# A minibinder at the surface of Trypanosoma acylphosphatase

The target is a Trypanosoma acylphosphatase, or possibly one domain of it: MSQQGSEETRTSSSALQKKSNMIVRCHAFVRGRVQGVFYRKYAHKTAEELGLRGWVQNLPDGRVEWVAEGTRENIDSFVKWCHGGSPKARVEGVDVTTVAEGIKYSFERFEIRR

The starting design is a 74-residue minibinder: MSRIERRRRRLIEMLPEDFRDDFEAVPPEAVEFMYSIIFGEGPVDERRVREFKRRHPAYALPLEALVEAKRRRQ

Predicted structure:
Amino acid sequence: MSQQGSEETRTSSSALQKKSNMIVRCHAFVRGRVQGVFYRKYAHKTAEELGLRGWVQNLPDGRVEWVAEGTRENIDSFVKWCHGGSPKARVEGVDVTTVAEGIKYSFERFEIRR
Amino acid sequence: MSRIERRRRRLIEMLPEDFRDDFEAVPPEAVEFMYSIIFGEGPVDERRVREFKRRHPAYALPLEALVEAKRRRQ
């Protein structure tokens, strides 16, 4: 009778541990005056400082697109940075399109794509 | 081609690929200042690098890349 409670408690503790170590993949688009202002280069620097993996690229329509993998905390910090961007950027918005949780890393580093 | 654009091109040729697209939009004043630091006589003057960074903080990263590239060629 009490054995179910113990397993549920252990599972809850393990789930909390897994959640804090969980890797998240986030896919987003950045709108505004974000090309020609070294946005991708500053994003690359910031992502490396946060230990993120993934990529960032310019789109033909003037947006910047990125995918980043890391802990939830570091992804949140990166999204916060994206709203300010590089010194000359004028970010009008950051549109997060997908967030996948509990994934394994797909990338070895964070790269600027052509 | 104008003098400023020739100087921009010379700087771009030294840069890692990841900087090149965005360097096209660097203002002429900053291009001239970078050019004087990189292609001036003798080793890079650190006082001028600090002055550049104070006046053009948005372009500190590309200047650092150029300085590193120059040092590797010495």

The site on the target runs from a loop bearing G36 and F38 into a helix bearing R40, K41, Y42 and K45, with loop residues P87, K88 and I112 nearby. The binder meets it with two stretches: helix 2 with the loop after it, and helix 5 with the loop before it.

Every structure and binding effect described here is computed, not measured. Each candidate is made from the best design so far, called the parent, and all mutations are in the binder.

## Helix 2 and the surroundings of target F38

Q: Do D22W and A58Y together damage binding to the target?

A: They do; predicted binding suffers badly. In the parent, binder D22 hydrogen-bonds to the backbone of target G36 and F38 and forms a salt bridge with target R40, while binder A58 rests against target P87 and K88. The candidate cannot be placed reliably on the target. Crowding by either large ring is a plausible cause.

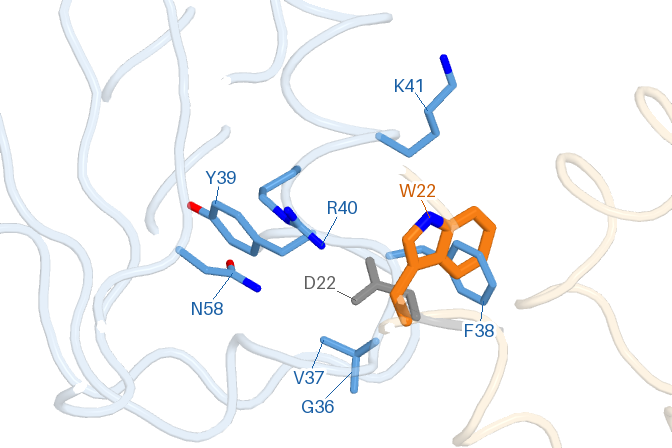
D22W overlaid on the parent's pose, with the old side chain gray, the new one orange, and target residues including G36, F38 and R40 blue. Each close-up shows one of several predicted models, with close polar atoms joined by dashes; the text counts only contacts that most of the models share.

Q: Relative to the parent, is the candidate with F19I and D22V a tighter or a looser binder?

A: Much looser, by prediction. The parent's F19 lies against target F38 and K41, and its D22 makes polar contacts that a valine side chain cannot supply. No trustworthy bound arrangement emerges, so the new contacts are unknown, as is each mutation's share of the loss.

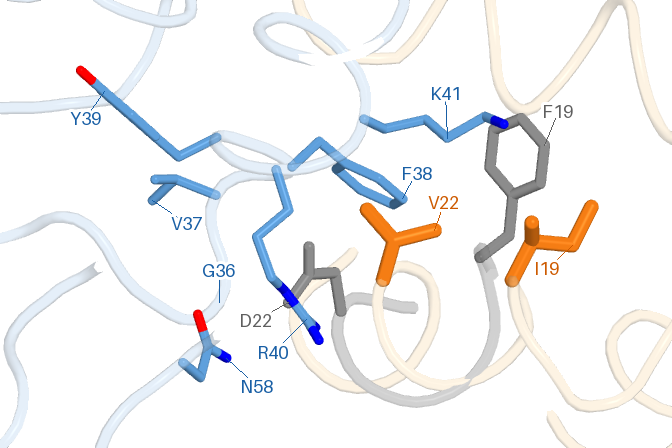
F19I and D22V overlaid on the parent's pose near target F38, R40 and K41.

Q: Is the D21E candidate expected to keep, gain or lose binding?

A: It is likely to gain binding. Binder D21 only grazes target R40, whereas E21 forms a salt bridge with it. Glutamate carries the same charge one methylene farther out, which may make the arginine easier to engage. This candidate becomes the parent.

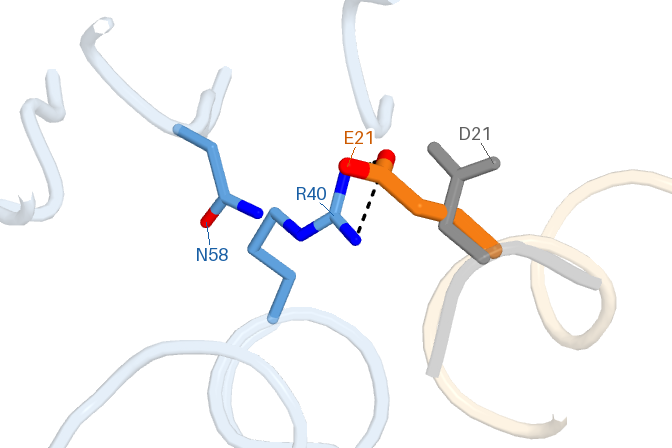
D21E beside target R40 and N58.

Q: Assess whether F23V with Y59R damages binding.

A: It does; modelled binding falls sharply. Binder F23 and Y59 both press on target F38, one from each contacting stretch. With valine and arginine in their places, the candidate has no dependable position on the target. Losing aromatic cover around that exposed ring is a likely reason, though the two mutations cannot be judged separately.

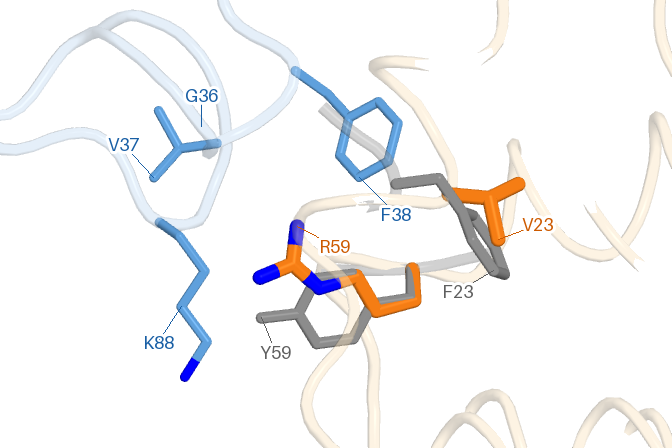
F23V and Y59R overlaid on the parent's pose near target F38 and K88.

Q: Do F19D and G40R make a tighter or a looser binder than the parent?

A: Tighter, as predicted binding goes. Binder F19 touches target F38 and K41; D19 gives up the ring but stays against the lysine and adds a salt bridge to it, while binder D18 loses its own contacts with that lysine. Binder position 40 has no lasting target contact as glycine or arginine. The new charge pair is the more obvious explanation, but neither mutation is tested alone. Both are carried forward.

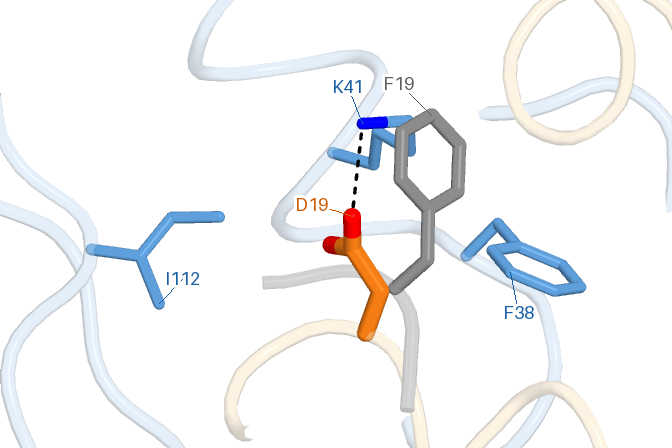
F19D with target F38, K41 and I112.

## Around target Y42, R40 and G36

Q: Should the A60K candidate be expected to keep, gain or lose binding?

A: It is likely to keep it. Binder position 60, in helix 5, only brushes target Y42 as either alanine or lysine, so the added length and charge seem to find no partner. The parent is unchanged.

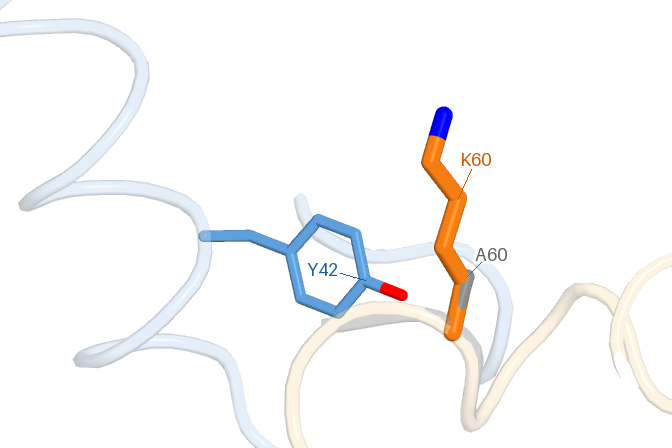
A60K next to target Y42.

Q: Does combining E21D with V26I damage binding?

A: It does; computed binding is far weaker. Binder D21 keeps the salt bridge to target R40 and adds one to target R114, and binder I26 touches target F38 as valine does. Elsewhere, a hydrogen bond from the backbone of the parent's P57 to target Y42 disappears. These contacts do not readily explain so large a drop, and an extra salt bridge is evidently no guarantee of improvement.

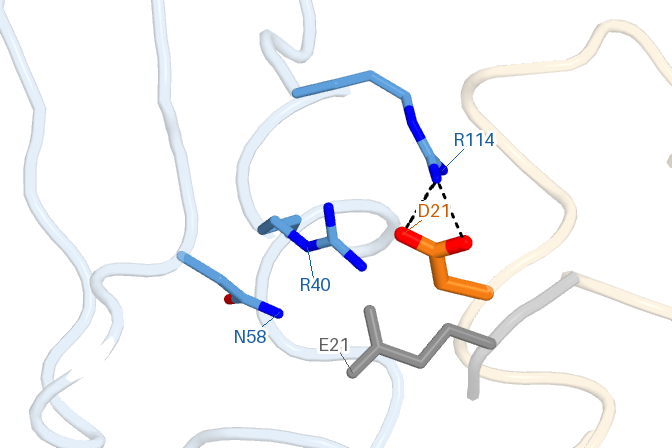
E21D with target R40, N58 and R114.

Q: Compared with the parent, is the D22E candidate tighter or looser?

A: It is predicted to be looser. Binder E22 retains the packing against target G36 and F38, the hydrogen bond to the F38 backbone and the salt bridge to target R40. It even adds a hydrogen bond to the target G36 backbone. The contacts leave the loss unexplained; perhaps the longer side chain fits here only with strain.

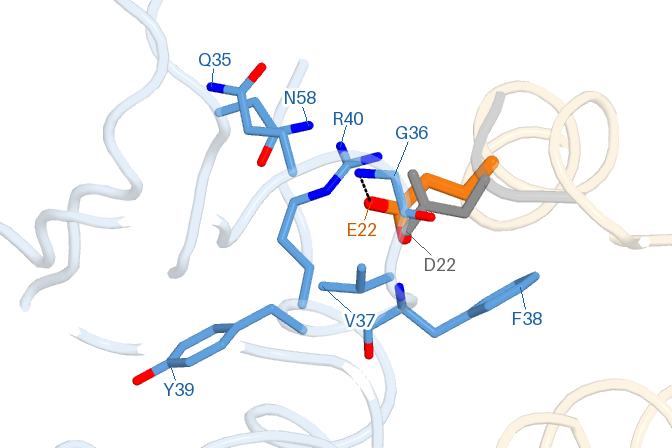
D22E beside target G36, F38 and R40.

Q: What is expected of A25Q: binding kept, gained or lost?

A: Binding is likely to be kept. Binder A25 scarcely reaches target G36, while the longer Q25 settles against it. That extra contact makes no clear difference, and this candidate does not replace the parent.

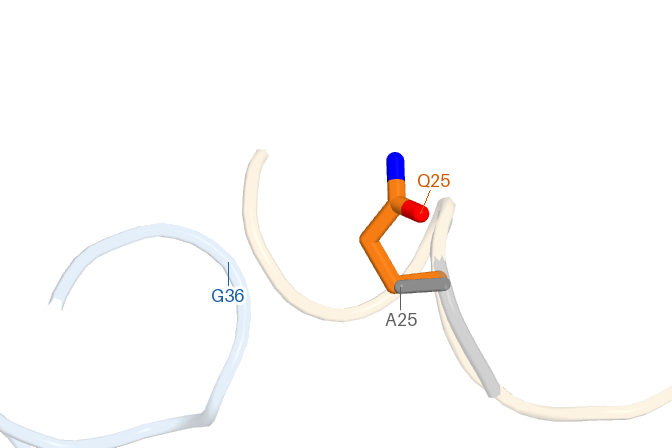
A25Q next to target G36.

Q: Assess whether D22I with P57M damages binding.

A: It does; the predicted loss is large. Binder I22 lies against target V37 and F38 but cannot make aspartate's hydrogen bond or salt bridge. Binder M57 only skims target Y42, without the backbone hydrogen bond that P57 makes. Contacts also shift elsewhere, including loss of the salt bridge from binder E21 to target R40. The pattern suggests that the binder sits differently once these polar anchors are gone.

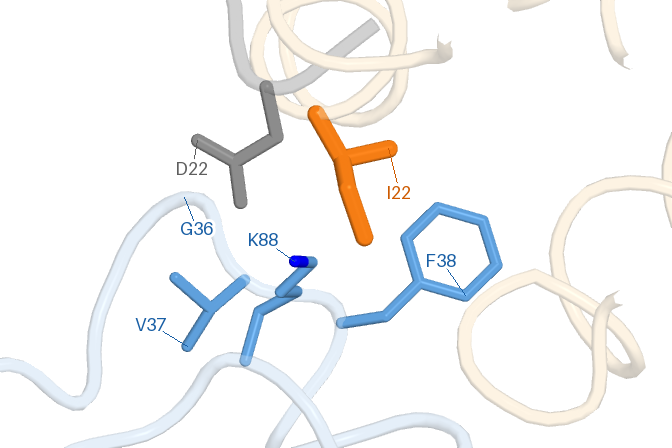
D22I near target V37 and F38, with the parent overlaid on the candidate's pose.

Q: Is the candidate with F23M and L61M a tighter or a looser binder than the parent?

A: Far looser in the prediction. Binder position 23 still touches target F38, and binder position 61 still touches target K41, Y42 and K45, so the contacts offer no explanation. Flexible methionines may fill these spaces less well than a flat ring and a branched leucine, but either mutation could be responsible.

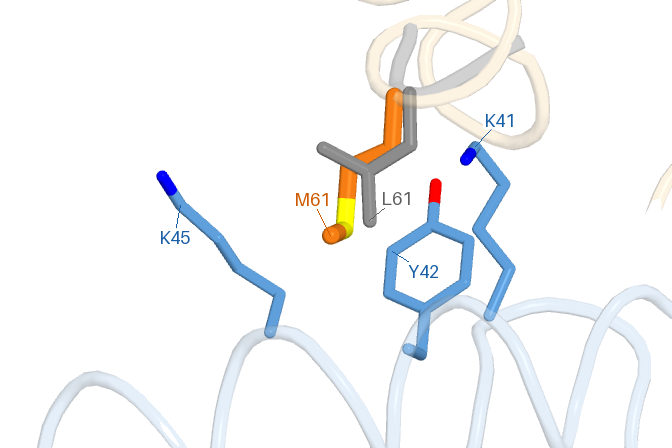
L61M against target K41, Y42 and K45.

Q: Would A25S be expected to keep, gain or lose binding?

A: It is likely to keep it. Where alanine hardly meets target G36, the hydroxyl of binder S25 hydrogen-bonds to its backbone. Such a bond may do little more than replace one with water. The mutation is not adopted.

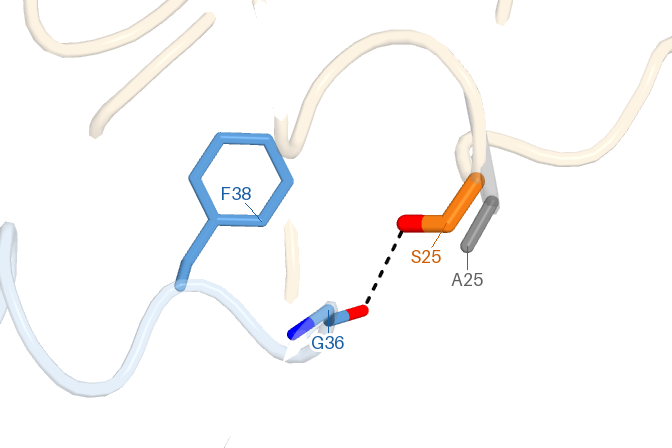
A25S with target G36 and F38.

## The target loops at P87 and I112

Q: Does A58V damage binding to the target?

A: It does; predicted binding suffers greatly. Binder A58 nestles against target P87 and K88, and its backbone hydrogen-bonds to target Y42. Binder V58 touches target V37 and K88 instead, losing both the proline contact and the hydrogen bond, while binder P62 picks up target K41. The branched side chain probably prevents this loop from seating as it does with alanine.

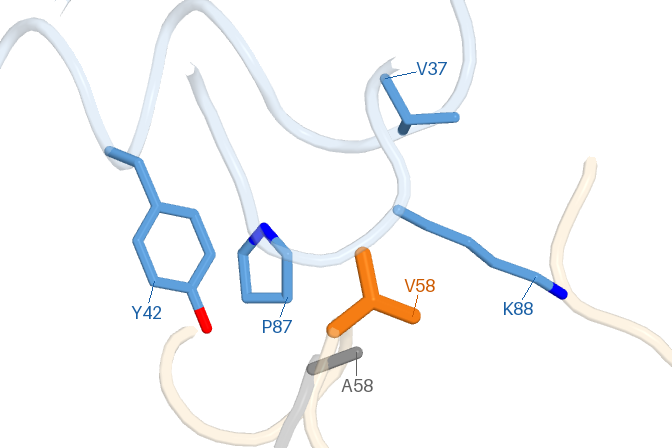
A58V among target V37, Y42, P87 and K88.

Q: Relative to the parent, do D18E and A25Q give a tighter or a looser binder?

A: A tighter one, by prediction. Binder E18 stays against target I112 but lacks the salt bridge that the parent's D18 makes with target R114. Binder Q25 again lies against target G36. Since A25Q alone changes little in this same parent, the gain probably comes from D18E or from the pairing, although the contacts do not show why. Both mutations enter the parent.

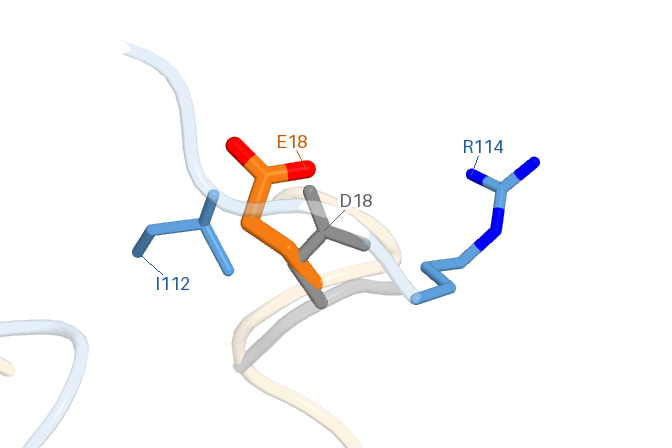
D18E beside target I112 and R114.

## Helix 5 and the margins of the interface

Q: Is the candidate with Y59W and L61E expected to keep, gain or lose binding?

A: It is likely to lose a great deal. Binder W59 keeps the contact with target F38 and reaches target K88. Binder E61 still touches target Y42 and K45 and gains a salt bridge to the latter, but no longer meets target K41. Binder A58 also parts from target P87. The larger ring may displace the loop, or a charge may poorly replace leucine's nonpolar surface.

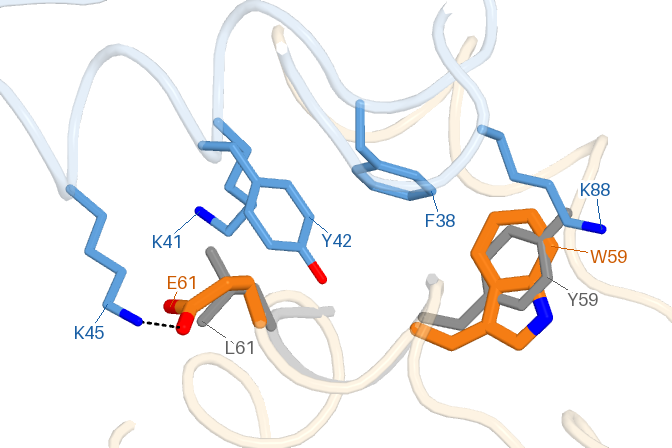
Y59W and L61E with target F38, K41, Y42, K45 and K88.

Q: Assess whether V44I with R48L damages binding.

A: It doesn't; modelled binding is stable. Binder position 44, in a loop, and position 48, in helix 4, make no persistent contact with the target before or after, which fits the lack of effect. Neither mutation is retained.

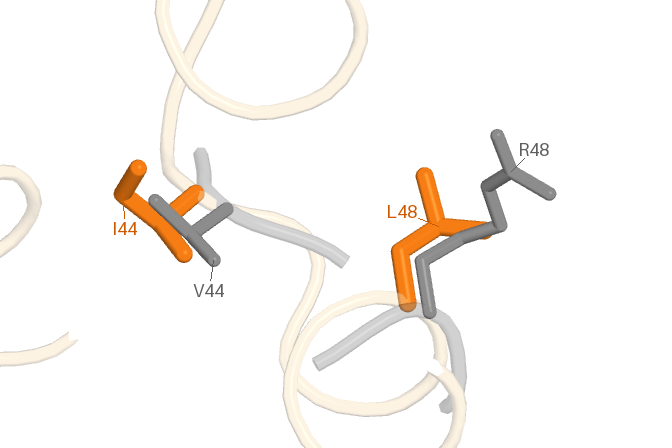
V44I and R48L, with no target residue near enough to be drawn.

Q: Do S36R and A60K make the binder tighter or looser than the parent?

A: Neither; predicted affinity is about the same. Binder position 36, in helix 3, has no lasting target contact as serine or arginine, and binder K60 skims target Y42 just as alanine does. Both added charges seem too peripheral to matter, and the parent stands.

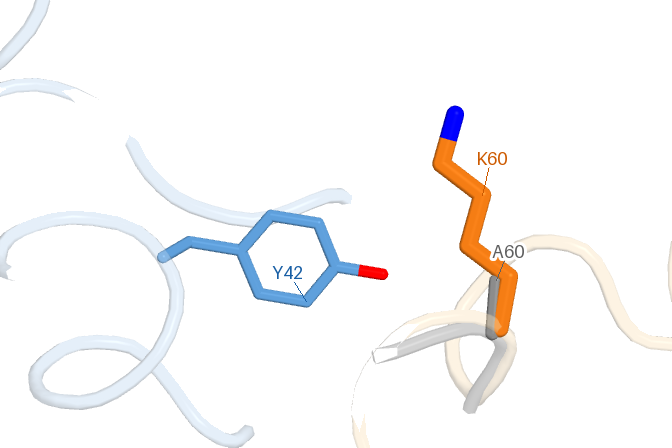
A60K near target Y42.

Q: With E18I and L61M, is binding expected to be kept, gained or lost?

A: A large loss is likely. Binder I18 keeps the contact with target I112 and adds target R114, while binder M61 meets the same target residues as leucine. Binder Y59 gains target K88, but the backbone hydrogen bond from binder P57 to target Y42 is lost. Both candidates containing L61M fare badly, which casts suspicion on it without isolating it.

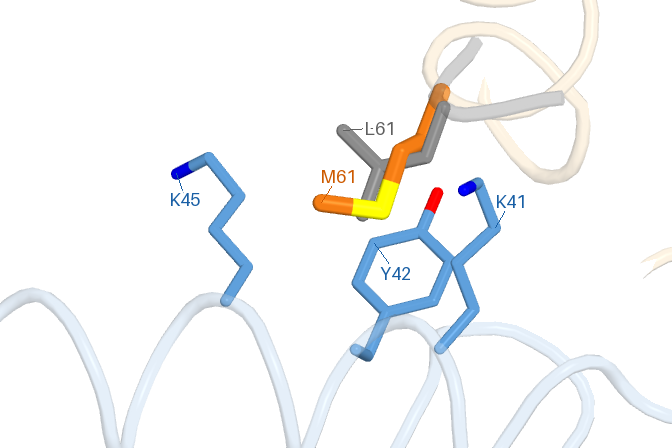
L61M alongside target K41, Y42 and K45.

Q: Do R55K and A60K together damage binding?

A: They don't; computed binding holds steady. Binder position 55, in helix 4, keeps its positive charge and makes no sustained target contact either way. Binder position 60 again only grazes target Y42. Neither mutation is carried forward.

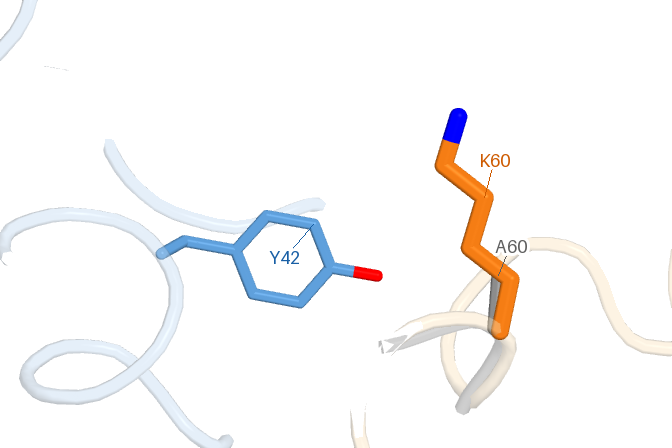
A60K beside target Y42.

## The whole interface

The best design carries D18E, F19D, D21E, A25Q and G40R, and is predicted to bind far better than the start, with a confidently modelled interface: MSRIERRRRRLIEMLPEEDREDFEQVPPEAVEFMYSIIFREGPVDERRVREFKRRHPAYALPLEALVEAKRRRQ

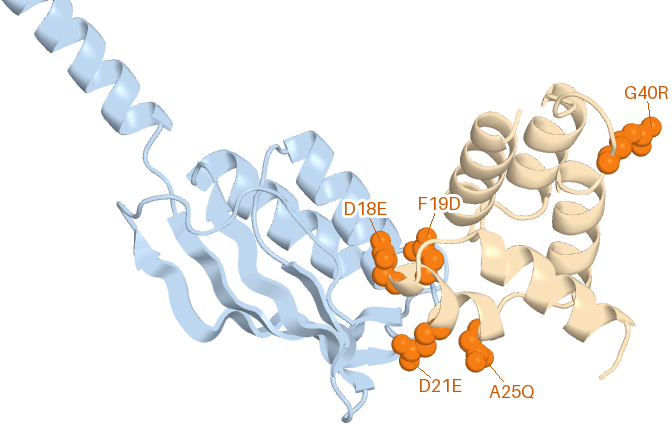
The final complex, with the target pale blue, the binder pale orange, and side chains that differ from the start as orange spheres.

The predictions favor a nonpolar enclosure for target F38, formed by binder F23, V26, Y59 and P62, next to an acidic face on helix 2. On that face, binder D19 pairs with target K41, binder E21 and D22 pair with target R40, and binder E18 rests on target I112. Length matters as well as charge: single mutations favor glutamate at binder position 21 but aspartate at 22, where the side chain also hydrogen-bonds to the target backbone.

In the other stretch, the predictions favor a small alanine at binder position 58 against target P87 and K88, with the backbones of binder P57 and A58 bonded to target Y42. Leucine is the best-supported choice at binder position 61, across target K41, Y42 and K45, although the evidence there and at binder positions 23, 26, 57 and 59 comes only from paired mutations.

Binder positions 25 and 60, and the noncontacting positions 36, 44, 48 and 55, tolerate the residues tried. What the predictions argue against is replacing binder D22, enlarging binder A58, or reshaping the packing around target F38 and Y42, even when the change offers a new contact.